Variants of a nanobody against ribosomal RNA large subunit methyltransferase H

The target was ribosomal RNA large subunit methyltransferase H from Thermodesulfobacteriales.

Target sequence: MRFPVRLLLMAPGPLKFPFVSQGIDFYRVRVKPFLQFETLFPKVKATGSPEARKQKEAETLMKHIPSGSYVITLDEKGQILNSPQLSEFLGQLFTQRREIVVVAGGPDGLADKILRGADFRLSLSALTLNHEIALLVFCEALYRSLTILSGSPYHRP

Starting nanobody, numbered sequentially along the chain: QVQLQESGGGLVQPGGSLRLSCAASGFTLGLYQMSWVRQAPGKGLEVVSDINHFSDSPYYADSVRGRFTISRDNAKNTLYLQMNSLKPEDTAVYYCAKLRFGDDGGLEWYRGPGTQVTVSS

The two are predicted to dock like this:
């Protein structure tokens, strides 16, 4: 099963952890049969207070959000979904939208203006996750959702 | 074609009630966080209420809390605003709306043409 969807995963870069970059590549290969999966980690020179850093990160990230795309934020105050719920949501979304952007923050999280513009705020865990670990967790959750939608035996209820 | 169409406005006496509807076409309303916003004569836009994807924990402006109720029927692809105990200061054009990212890297409202609510003796 293949969806006519471009999904862009975006966060402030550069990424620090090689194992995160390697893990994203591992899932990119596995997601590729189902949809066009792209990543973008723009370099952000953010200094000052946490709020100042979030604002500069937001300025950079928002430049890369195509007008009219469906925007999901990875945000710990967002909605927590189990794997079947996330799969159902993504399956419905993939039949209706061609451009989807998933945005994660840096160490300080996402600025309010990105959160306010999001179409859906997704929380990956009740636990606080490192911002790069969250990227990896999302990739695994995306792949698992696609296997559920296709009937592949990766997900074990 | 994506469209939002508000209806249900009109003239009502103070203390009366109205139910606004917003029909969405060309997209699935239940996939989005949605708002009711209003614009009183000579004023800017005010967010009246917000509802999330799963219709839990709605937001209400202080000026309408306890009097207005936002709801959604995903089967009908329709957003609602039940307005009770209406006051003259509720007189406004009411819009069904959502925030989105604009071409300039900022936020903009996507909204329907609105429906007029007039509360007057």
């Amino acid at each position: 099963m293949r969806f006519p969807v471009r999904l862009l995963l975006m966060a402030p870069g550069p990424l620090k952890f090689p194992f995160v970059s390697q893990g994203i590549d591992f899932y990119r290969v596995r997601v590729k049969p189902f949809l066009q999966f792209e990543t973008l980690f723009p370099k952000v020179k953010a200094t000052g207070s946490p709020e100042a850093r979030k604002q500069k990160e937001a300025e950079t990230l928002m430049k890369h959000i195509p007008s009219g795309s469906y925007v999901i934020t990875l945000d710990e105050k967002g909605q927590i979904l189990n794997s079947p719920q996330l799969s159902e949501f993504l399956g419905q979304l993939f039949t209706q939208r061609r451009e989807i952007v998933v945005v994660a923050g840096g160490p300080d999280g996402l600025a309010d203006k990105i959160l306010r513009g999001a179409d859906f705020r997704l929380s990956l865990s009740a636990l606080t996750l490192n911002h790069e670990i969250a990227l990896l967790v999302f990739c695994e959750a995306l792949y698992r959702s696609l296997t559920i939608l296709s009937g592949s035996p990766y997900h074990r209820p | 074609q994506v469209q939002l169409q508000e209806s249900g406005g009109g003239l009502v006496q103070p203390g009366g009630s109205l139910r606004l509807s917003c029909a969405a076409s060309g997209f699935t309303l239940g996939l989005y966080q949605m708002s009711w916003v209003r614009q009183a004569p000579g004023k800017g836009l005010e967010v009246v209420s917000d509802i999330n994807h799963f219709s839990d924990s709605p937001y209400y402006a202080d000026s309408v809390r306890g009097r207005f109720t936002i709801s959604r029927d995903n089967a009908k692809n329709t957003l609602y605003l039940q307005m009770n105990s209406l006051k003259p200061e509720d007189t406004a054009v009411y819009y069904c709306a959502k925030l989105r990212f604009g071409d300039d890297g900022g936020l903009e409202w996507y909204r329907g043409p609105g429906t007029q609510v007039t509360v007057s003796s």

All structures and effects on binding described here were computed rather than measured, and they may be mistaken.

The first trial, Q33D/D103S, ranked far worse than the start, which remained the working design. The binder's Gln33 in CDR1 had grazed target Asp119, and its Asp103 in CDR3 had hydrogen-bonded to target Ser67. The variant could not be placed reliably on the target. A new negative charge beside Asp119 may have been repelled, though the two swaps were not tested separately.

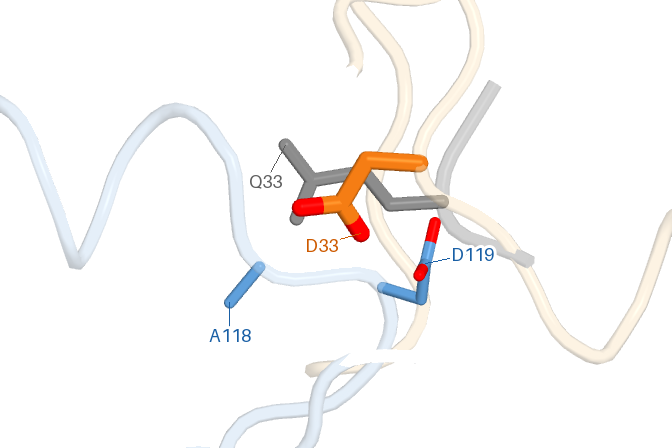
Q33D is shown with target Ala118 and Asp119, with the old side chain in gray, the new one in orange and target residues in blue. Throughout, dashed lines are the polar contacts of just the one model drawn; only those that persist from model to model count as bonds in the text.

Trial 2 made G102S in CDR3 and left predicted binding about the same. Neither glycine nor serine kept a lasting contact with the target, so the added hydroxyl apparently had no partner there. Glycine stayed.

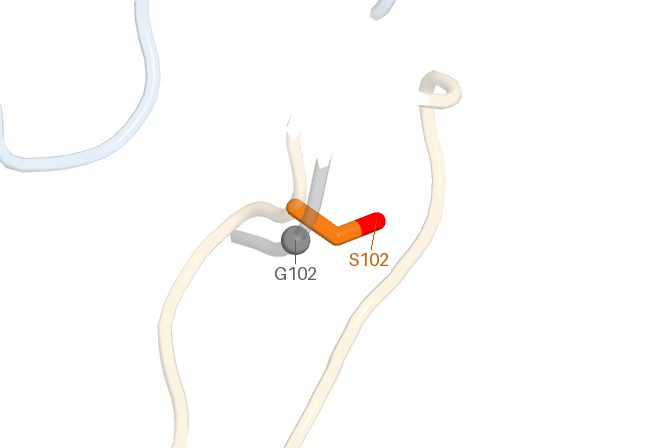
G102S is shown with no target residue near enough to draw.

D56S in CDR2, trial 3, ranked level with the working design and was not kept. Both side chains only brushed target Gln79, which suggested that the charge contributed little. The binder's Phe54 lost its contact with target Phe120 at no evident cost.

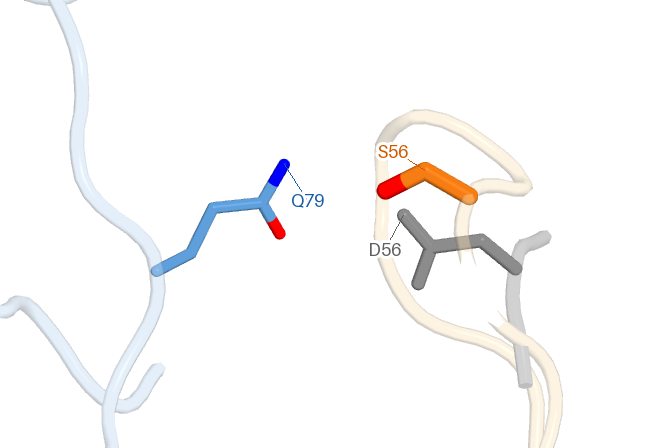
D56S is shown beside target Gln79.

In trial 4, L31W in CDR1 was predicted to weaken binding. Leucine had rested against target Phe89, Gln92 and Leu93, with a backbone hydrogen bond to Tyr70. Tryptophan kept all of these, lay against Tyr70 and Gln96, and hydrogen-bonded to the latter. The added contacts did not explain the decline, although the large ring may have fitted awkwardly.

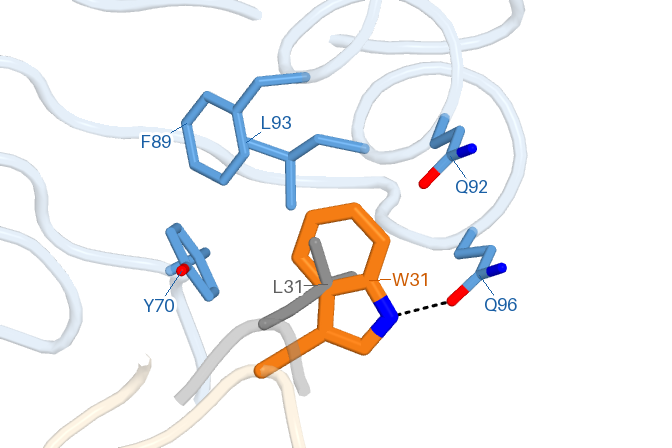
L31W is shown among target Tyr70, Phe89, Gln92, Leu93 and Gln96.

Trial 5 paired two CDR3 swaps, F101M/G105V, and ranked worse. Methionine met the same largely hydrophobic target patch as phenylalanine: Met62, Ile65, Val71, Ile114 and Gly117. Where glycine had skimmed target Met62, valine reached Glu59 and Lys63 and made a backbone hydrogen bond to Lys113. A flexible chain may have filled the patch less well than a ring, but either swap could have been responsible.

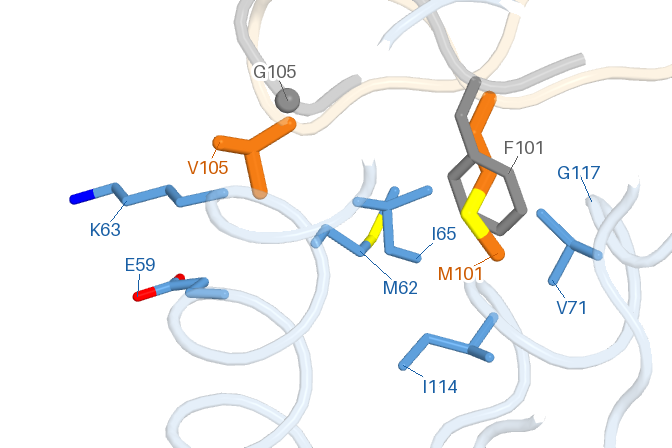
F101M/G105V is shown with target Glu59, Met62, Lys63, Ile65, Val71, Ile114 and Gly117.

With T28S/F101D, trial 6 ranked far worse. The binder's Thr28 in CDR1 had hydrogen-bonded to target Gln96, and its Phe101 had occupied the hydrophobic patch, but the variant yielded no trustworthy complex. Burying a carboxylate among nonpolar side chains is costly, making F101D the likelier cause, though this was not isolated.

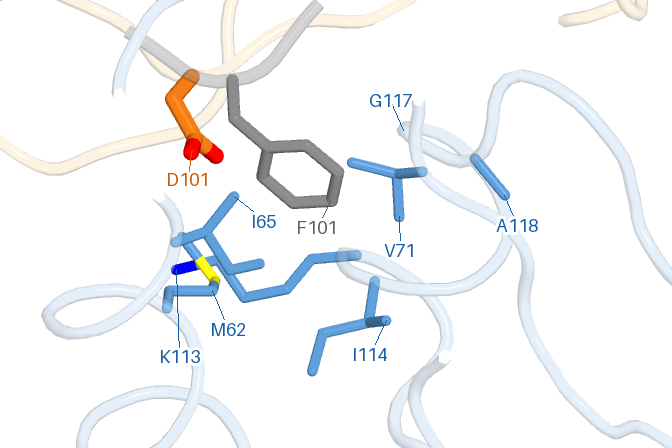
F101D is shown with target Met62, Ile65, Val71, Lys113, Ile114, Gly117 and Ala118.

Trial 7, H53G/D103P, was predicted to strengthen binding and became the working design. In CDR2, histidine had leaned on target Phe120, whereas glycine only grazed it and Gln79. In CDR3, proline gave up the hydrogen bond to target Ser67. New hydrogen bonds joined binder Gln33 to the backbone of target Leu115, and the backbone of binder Phe54 to target Gln79. Removing the histidine or stiffening CDR3 may have let the loops settle better.

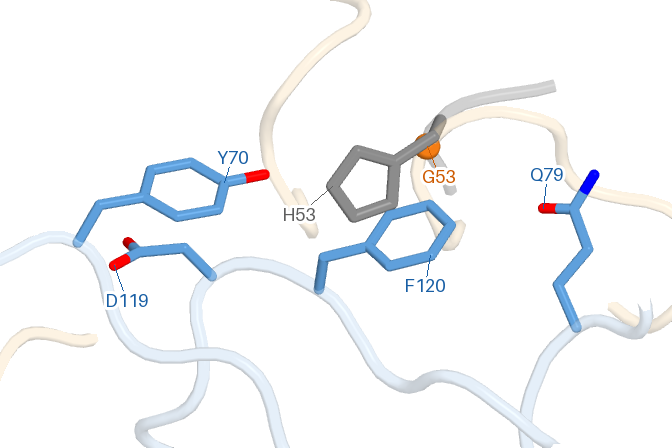
H53G is shown with target Tyr70, Gln79, Asp119 and Phe120.

G53P followed in trial 8, ranked better and was carried forward. Proline restored close contact with target Phe120, and binder Asp56 gained a hydrogen bond to target Gln79. The binder's Gln33 lost its bonds to the target backbone at Leu115 and Ala118, and its Phe54 lost the bond to Gln79. A compact nonpolar ring that also restricted the loop plausibly outweighed those losses.

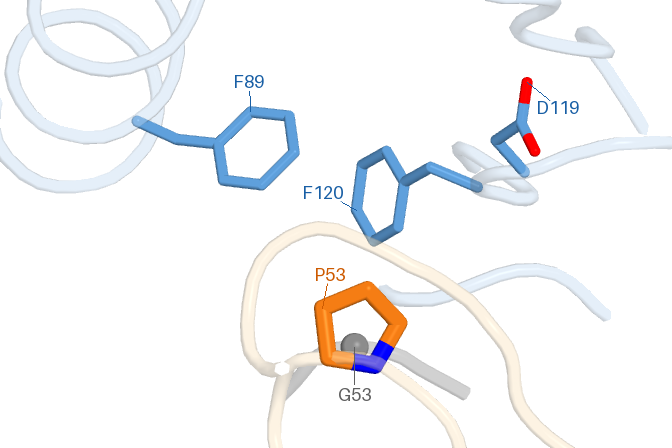
G53P is shown with target Phe89, Asp119 and Phe120.

The variant in trial 9, N52L in CDR2, was predicted to bind far more weakly. Like asparagine, leucine made only glancing contact with target Gln79. That glutamine lost its hydrogen bond to binder Asp56 and bonded instead to the backbone of binder Pro53 and Phe54. These shifts did not account for so large a drop; perhaps asparagine's small polar group had helped shape the loop.

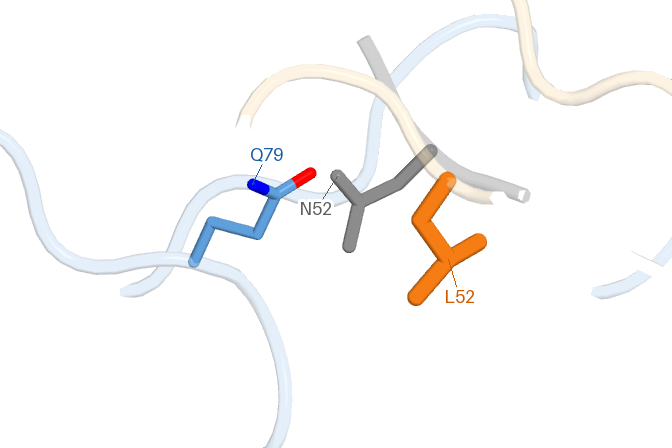
N52L is shown beside target Gln79.

Trial 10 combined D56S/P58T in CDR2 and ranked better, giving a new working design. Serine gave up the hydrogen bond to target Gln79, and neither residue at position 58 held a steady contact. The gains lay elsewhere: binder Leu31 reached target Gln96, binder Gln33 bonded to the backbone of target Ala118, and binder Lys98 settled against target Asp119. D56S alone had been neutral, hinting that replacing Pro58 relaxed the loop, but that earlier test had used a different background.

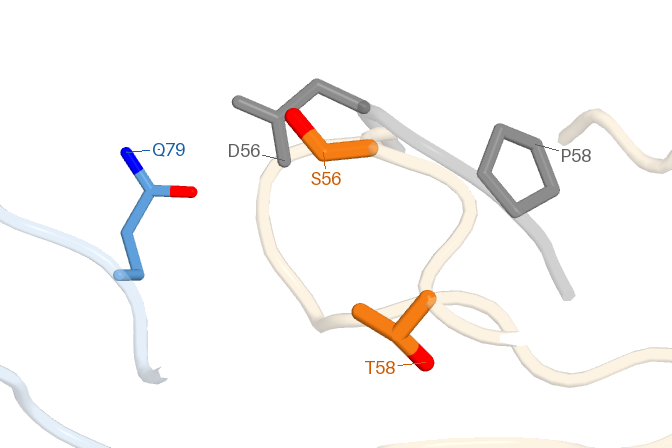
D56S/P58T is shown with target Gln79.

N52E/G105N, trial 11, was predicted to weaken binding. In the working design, Asn52 now hydrogen-bonded to target Gln79, and glutamate did likewise. The new Asn105 pressed against target Met62 and made a backbone hydrogen bond to Lys113. However, binder Leu31 lost target Gln92 and Leu93, and binder Gln33 lost its bond to target Ala118. The local gains may have come at the expense of CDR1.

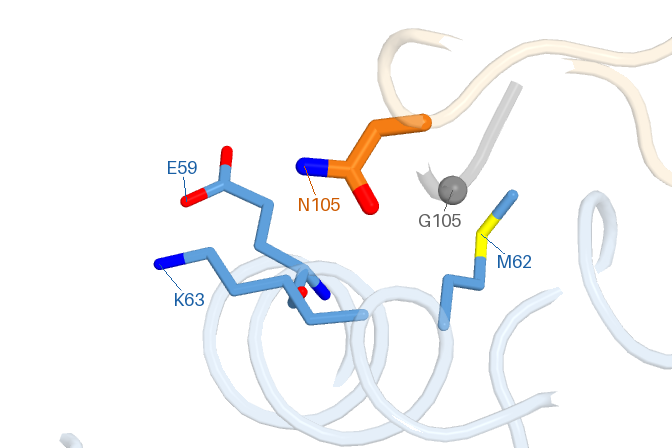
G105N is shown with target Glu59, Met62 and Lys63.

Trial 12 introduced N52F/P53L and ranked far worse. Phenylalanine lost asparagine's bond to target Gln79 and found no stable contact of its own. Leucine kept target Phe120 and added a backbone bond to Gln79, but lacked the contact that proline had been making with Phe89. The binder's Gln33 and Lys98 also lost contacts. Two larger neighbors may have crowded this part of CDR2.

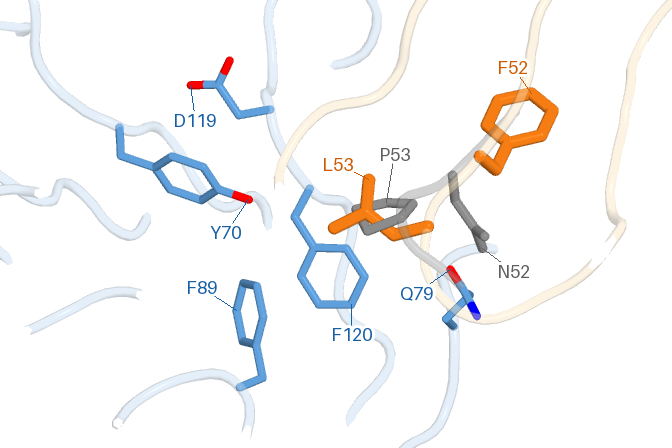
N52F/P53L is shown with target Tyr70, Gln79, Phe89, Asp119 and Phe120.

For K98R/R100G in CDR3, trial 13, the prediction was weaker binding. Arginine preserved lysine's salt bridge to target Asp119 but not its close packing there, and binder Gln33 lost its bond to target Ala118. Position 100 scarcely reached target Gly117 before or after. Charge alone may not have sufficed at position 98, or glycine may have made the loop too mobile.

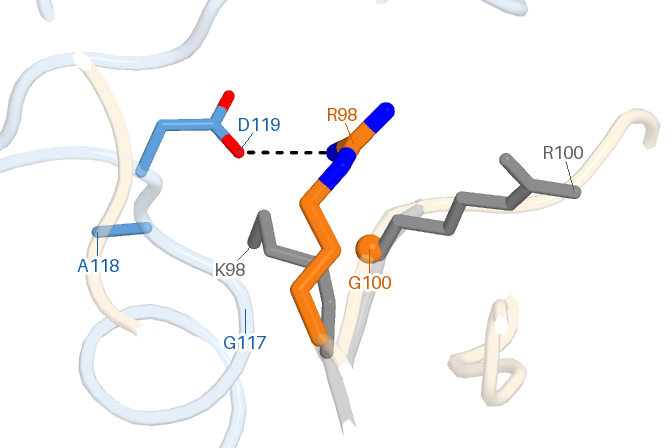
K98R/R100G is shown with target Gly117, Ala118 and Asp119.

Trial 14, F54L in CDR2, ranked about the same and was not adopted. Leucine retained target Gln79, Leu81 and Phe89 and added a backbone bond to Gln79, but lost Phe120. The binder's Asn52 traded its Gln79 bond for contact with Phe120, while its Val47 touched target Arg116 and its Asp50 formed a salt bridge there. Gains and losses seemed to cancel.

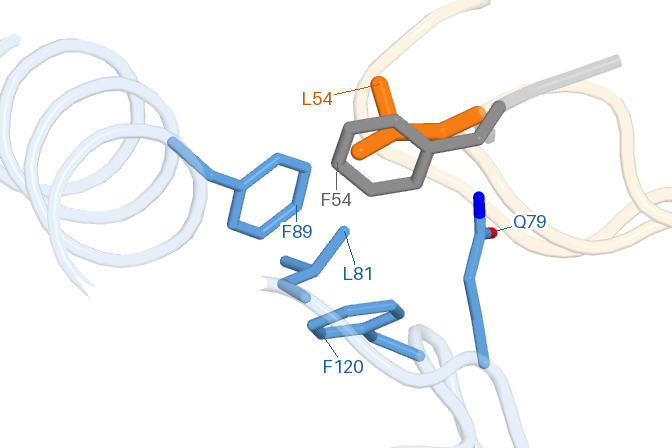
F54L is shown with target Gln79, Leu81, Phe89 and Phe120.

In trial 15, the L31V variant was predicted to bind more weakly. Valine held the backbone bond to target Tyr70 and the contact with Gln92, but fell short of Phe89, Leu93 and Gln96. The hydrogen bond from binder Thr28 to target Gln96 also vanished. The shorter side chain probably left this site underfilled, and new contacts at target Arg116 did not compensate.

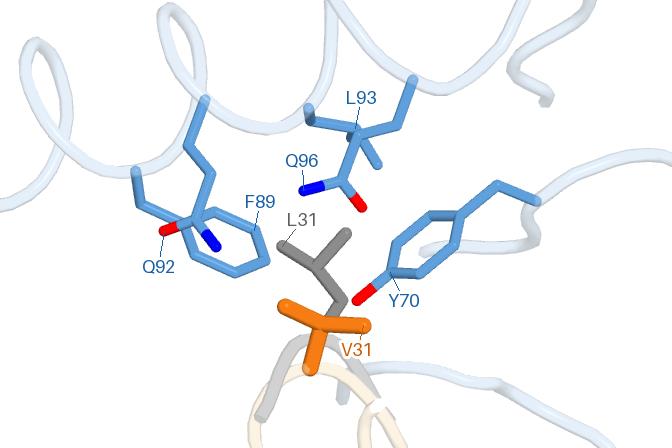
L31V is shown among target Tyr70, Phe89, Gln92, Leu93 and Gln96.

L31Y, trial 16, ranked worse than the working design. Tyrosine kept the backbone bond to target Tyr70 and hydrogen-bonded to Gln92 and Gln96, but left the nonpolar Phe89 and Leu93. Binder Thr28 again lost its bond to Gln96. Taken with tryptophan and valine, this suggested that the site favored leucine's size and shape as well as its hydrophobicity.

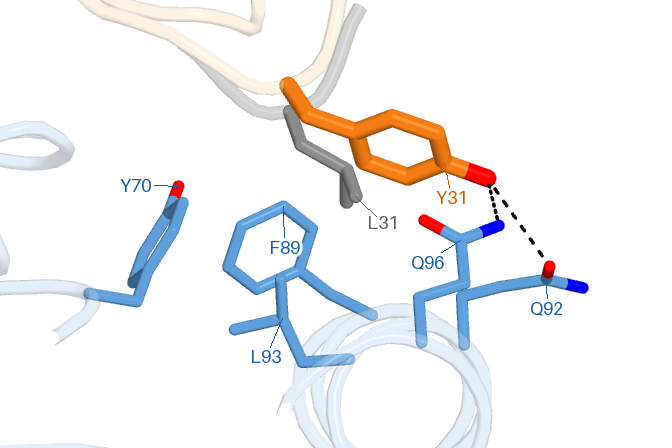
L31Y is shown among target Tyr70, Phe89, Gln92, Leu93 and Gln96.

Trial 17 made Q33P in CDR1, which was predicted to weaken binding greatly. In the working design, glutamine hydrogen-bonded to the target backbone at Leu115, Arg116 and Ala118, and its own backbone paired with that of Asp119. Proline still lay against Asp119 but made none of these bonds. It has neither a side-chain amide nor a backbone NH to donate, which likely explained the loss.

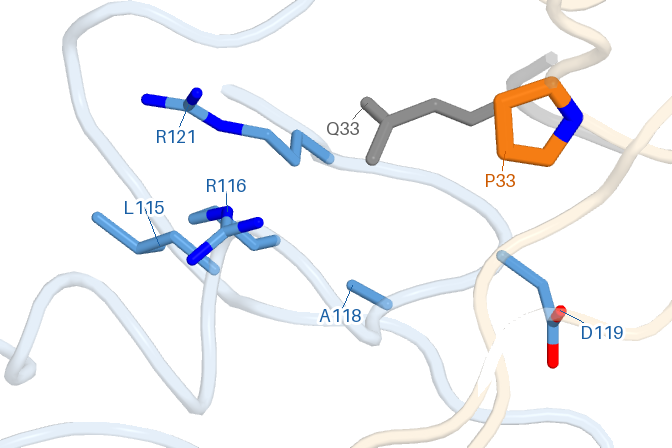
Q33P is shown with target Leu115, Arg116, Ala118, Asp119 and Arg121.

F54L/G102Q, trial 18, left the ranking essentially unchanged and was set aside. Leucine again kept target Gln79, Leu81 and Phe89 while losing Phe120, and the same new contacts appeared from binder Val47, Asp50 and Asn52. Glutamine at position 102, like glycine and serine, found no lasting partner on the target.

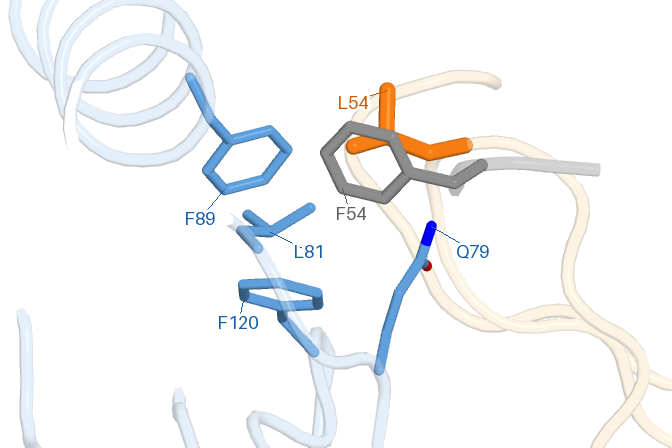
F54L is shown beside target Gln79, Leu81, Phe89 and Phe120.

The best design overall was the one from trial 10, which differed from the start by H53P/D56S/P58T/D103P. It ranked far better than the start, and its interface was predicted with confidence.

Final sequence: QVQLQESGGGLVQPGGSLRLSCAASGFTLGLYQMSWVRQAPGKGLEVVSDINPFSSSTYYADSVRGRFTISRDNAKNTLYLQMNSLKPEDTAVYYCAKLRFGPDGGLEWYRGPGTQVTVSS

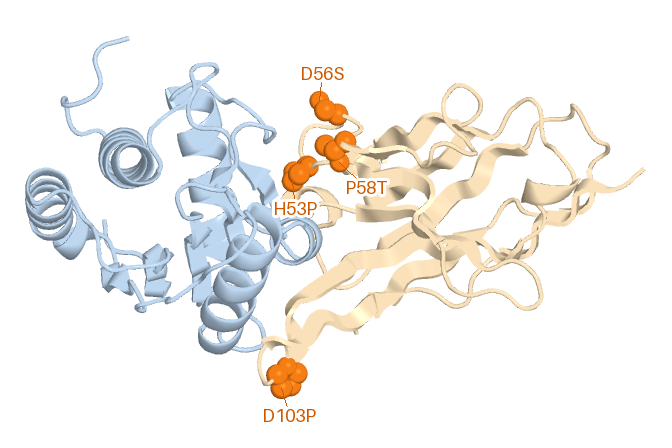
The whole final complex is shown with the target in pale blue, the binder in pale orange and the side chains that differ from the start as orange spheres.

Against this target, the predictions favored well-fitted nonpolar side chains in all three binder loops. These were Leu31 against target Phe89 and Leu93, a compact Pro53 against target Phe89 and Phe120, phenylalanine or leucine at 54 beside target Leu81, and Phe101 in the patch around target Ile65, Val71 and Ile114. The favored polar contacts were Gln33 bonded to the target backbone, Lys98 paired with target Asp119, and Asn52 beside target Gln79. The binder's Thr28 and Tyr32 added hydrogen bonds to target Gln96 and Arg97, respectively. Binder position 102 tolerated both substitutes tried, while Ser56, Thr58 and Pro103 were favored only as parts of paired swaps.

The predictions disfavored a larger or smaller residue at binder position 31, proline at 33, and every variant that replaced Asn52. Pairs that put aspartate at 33 or 101, or enlarged Gly105, also ranked worse. Extra contacts alone were a poor guide, so a swap was best judged by its fit and by what happened across the rest of the interface.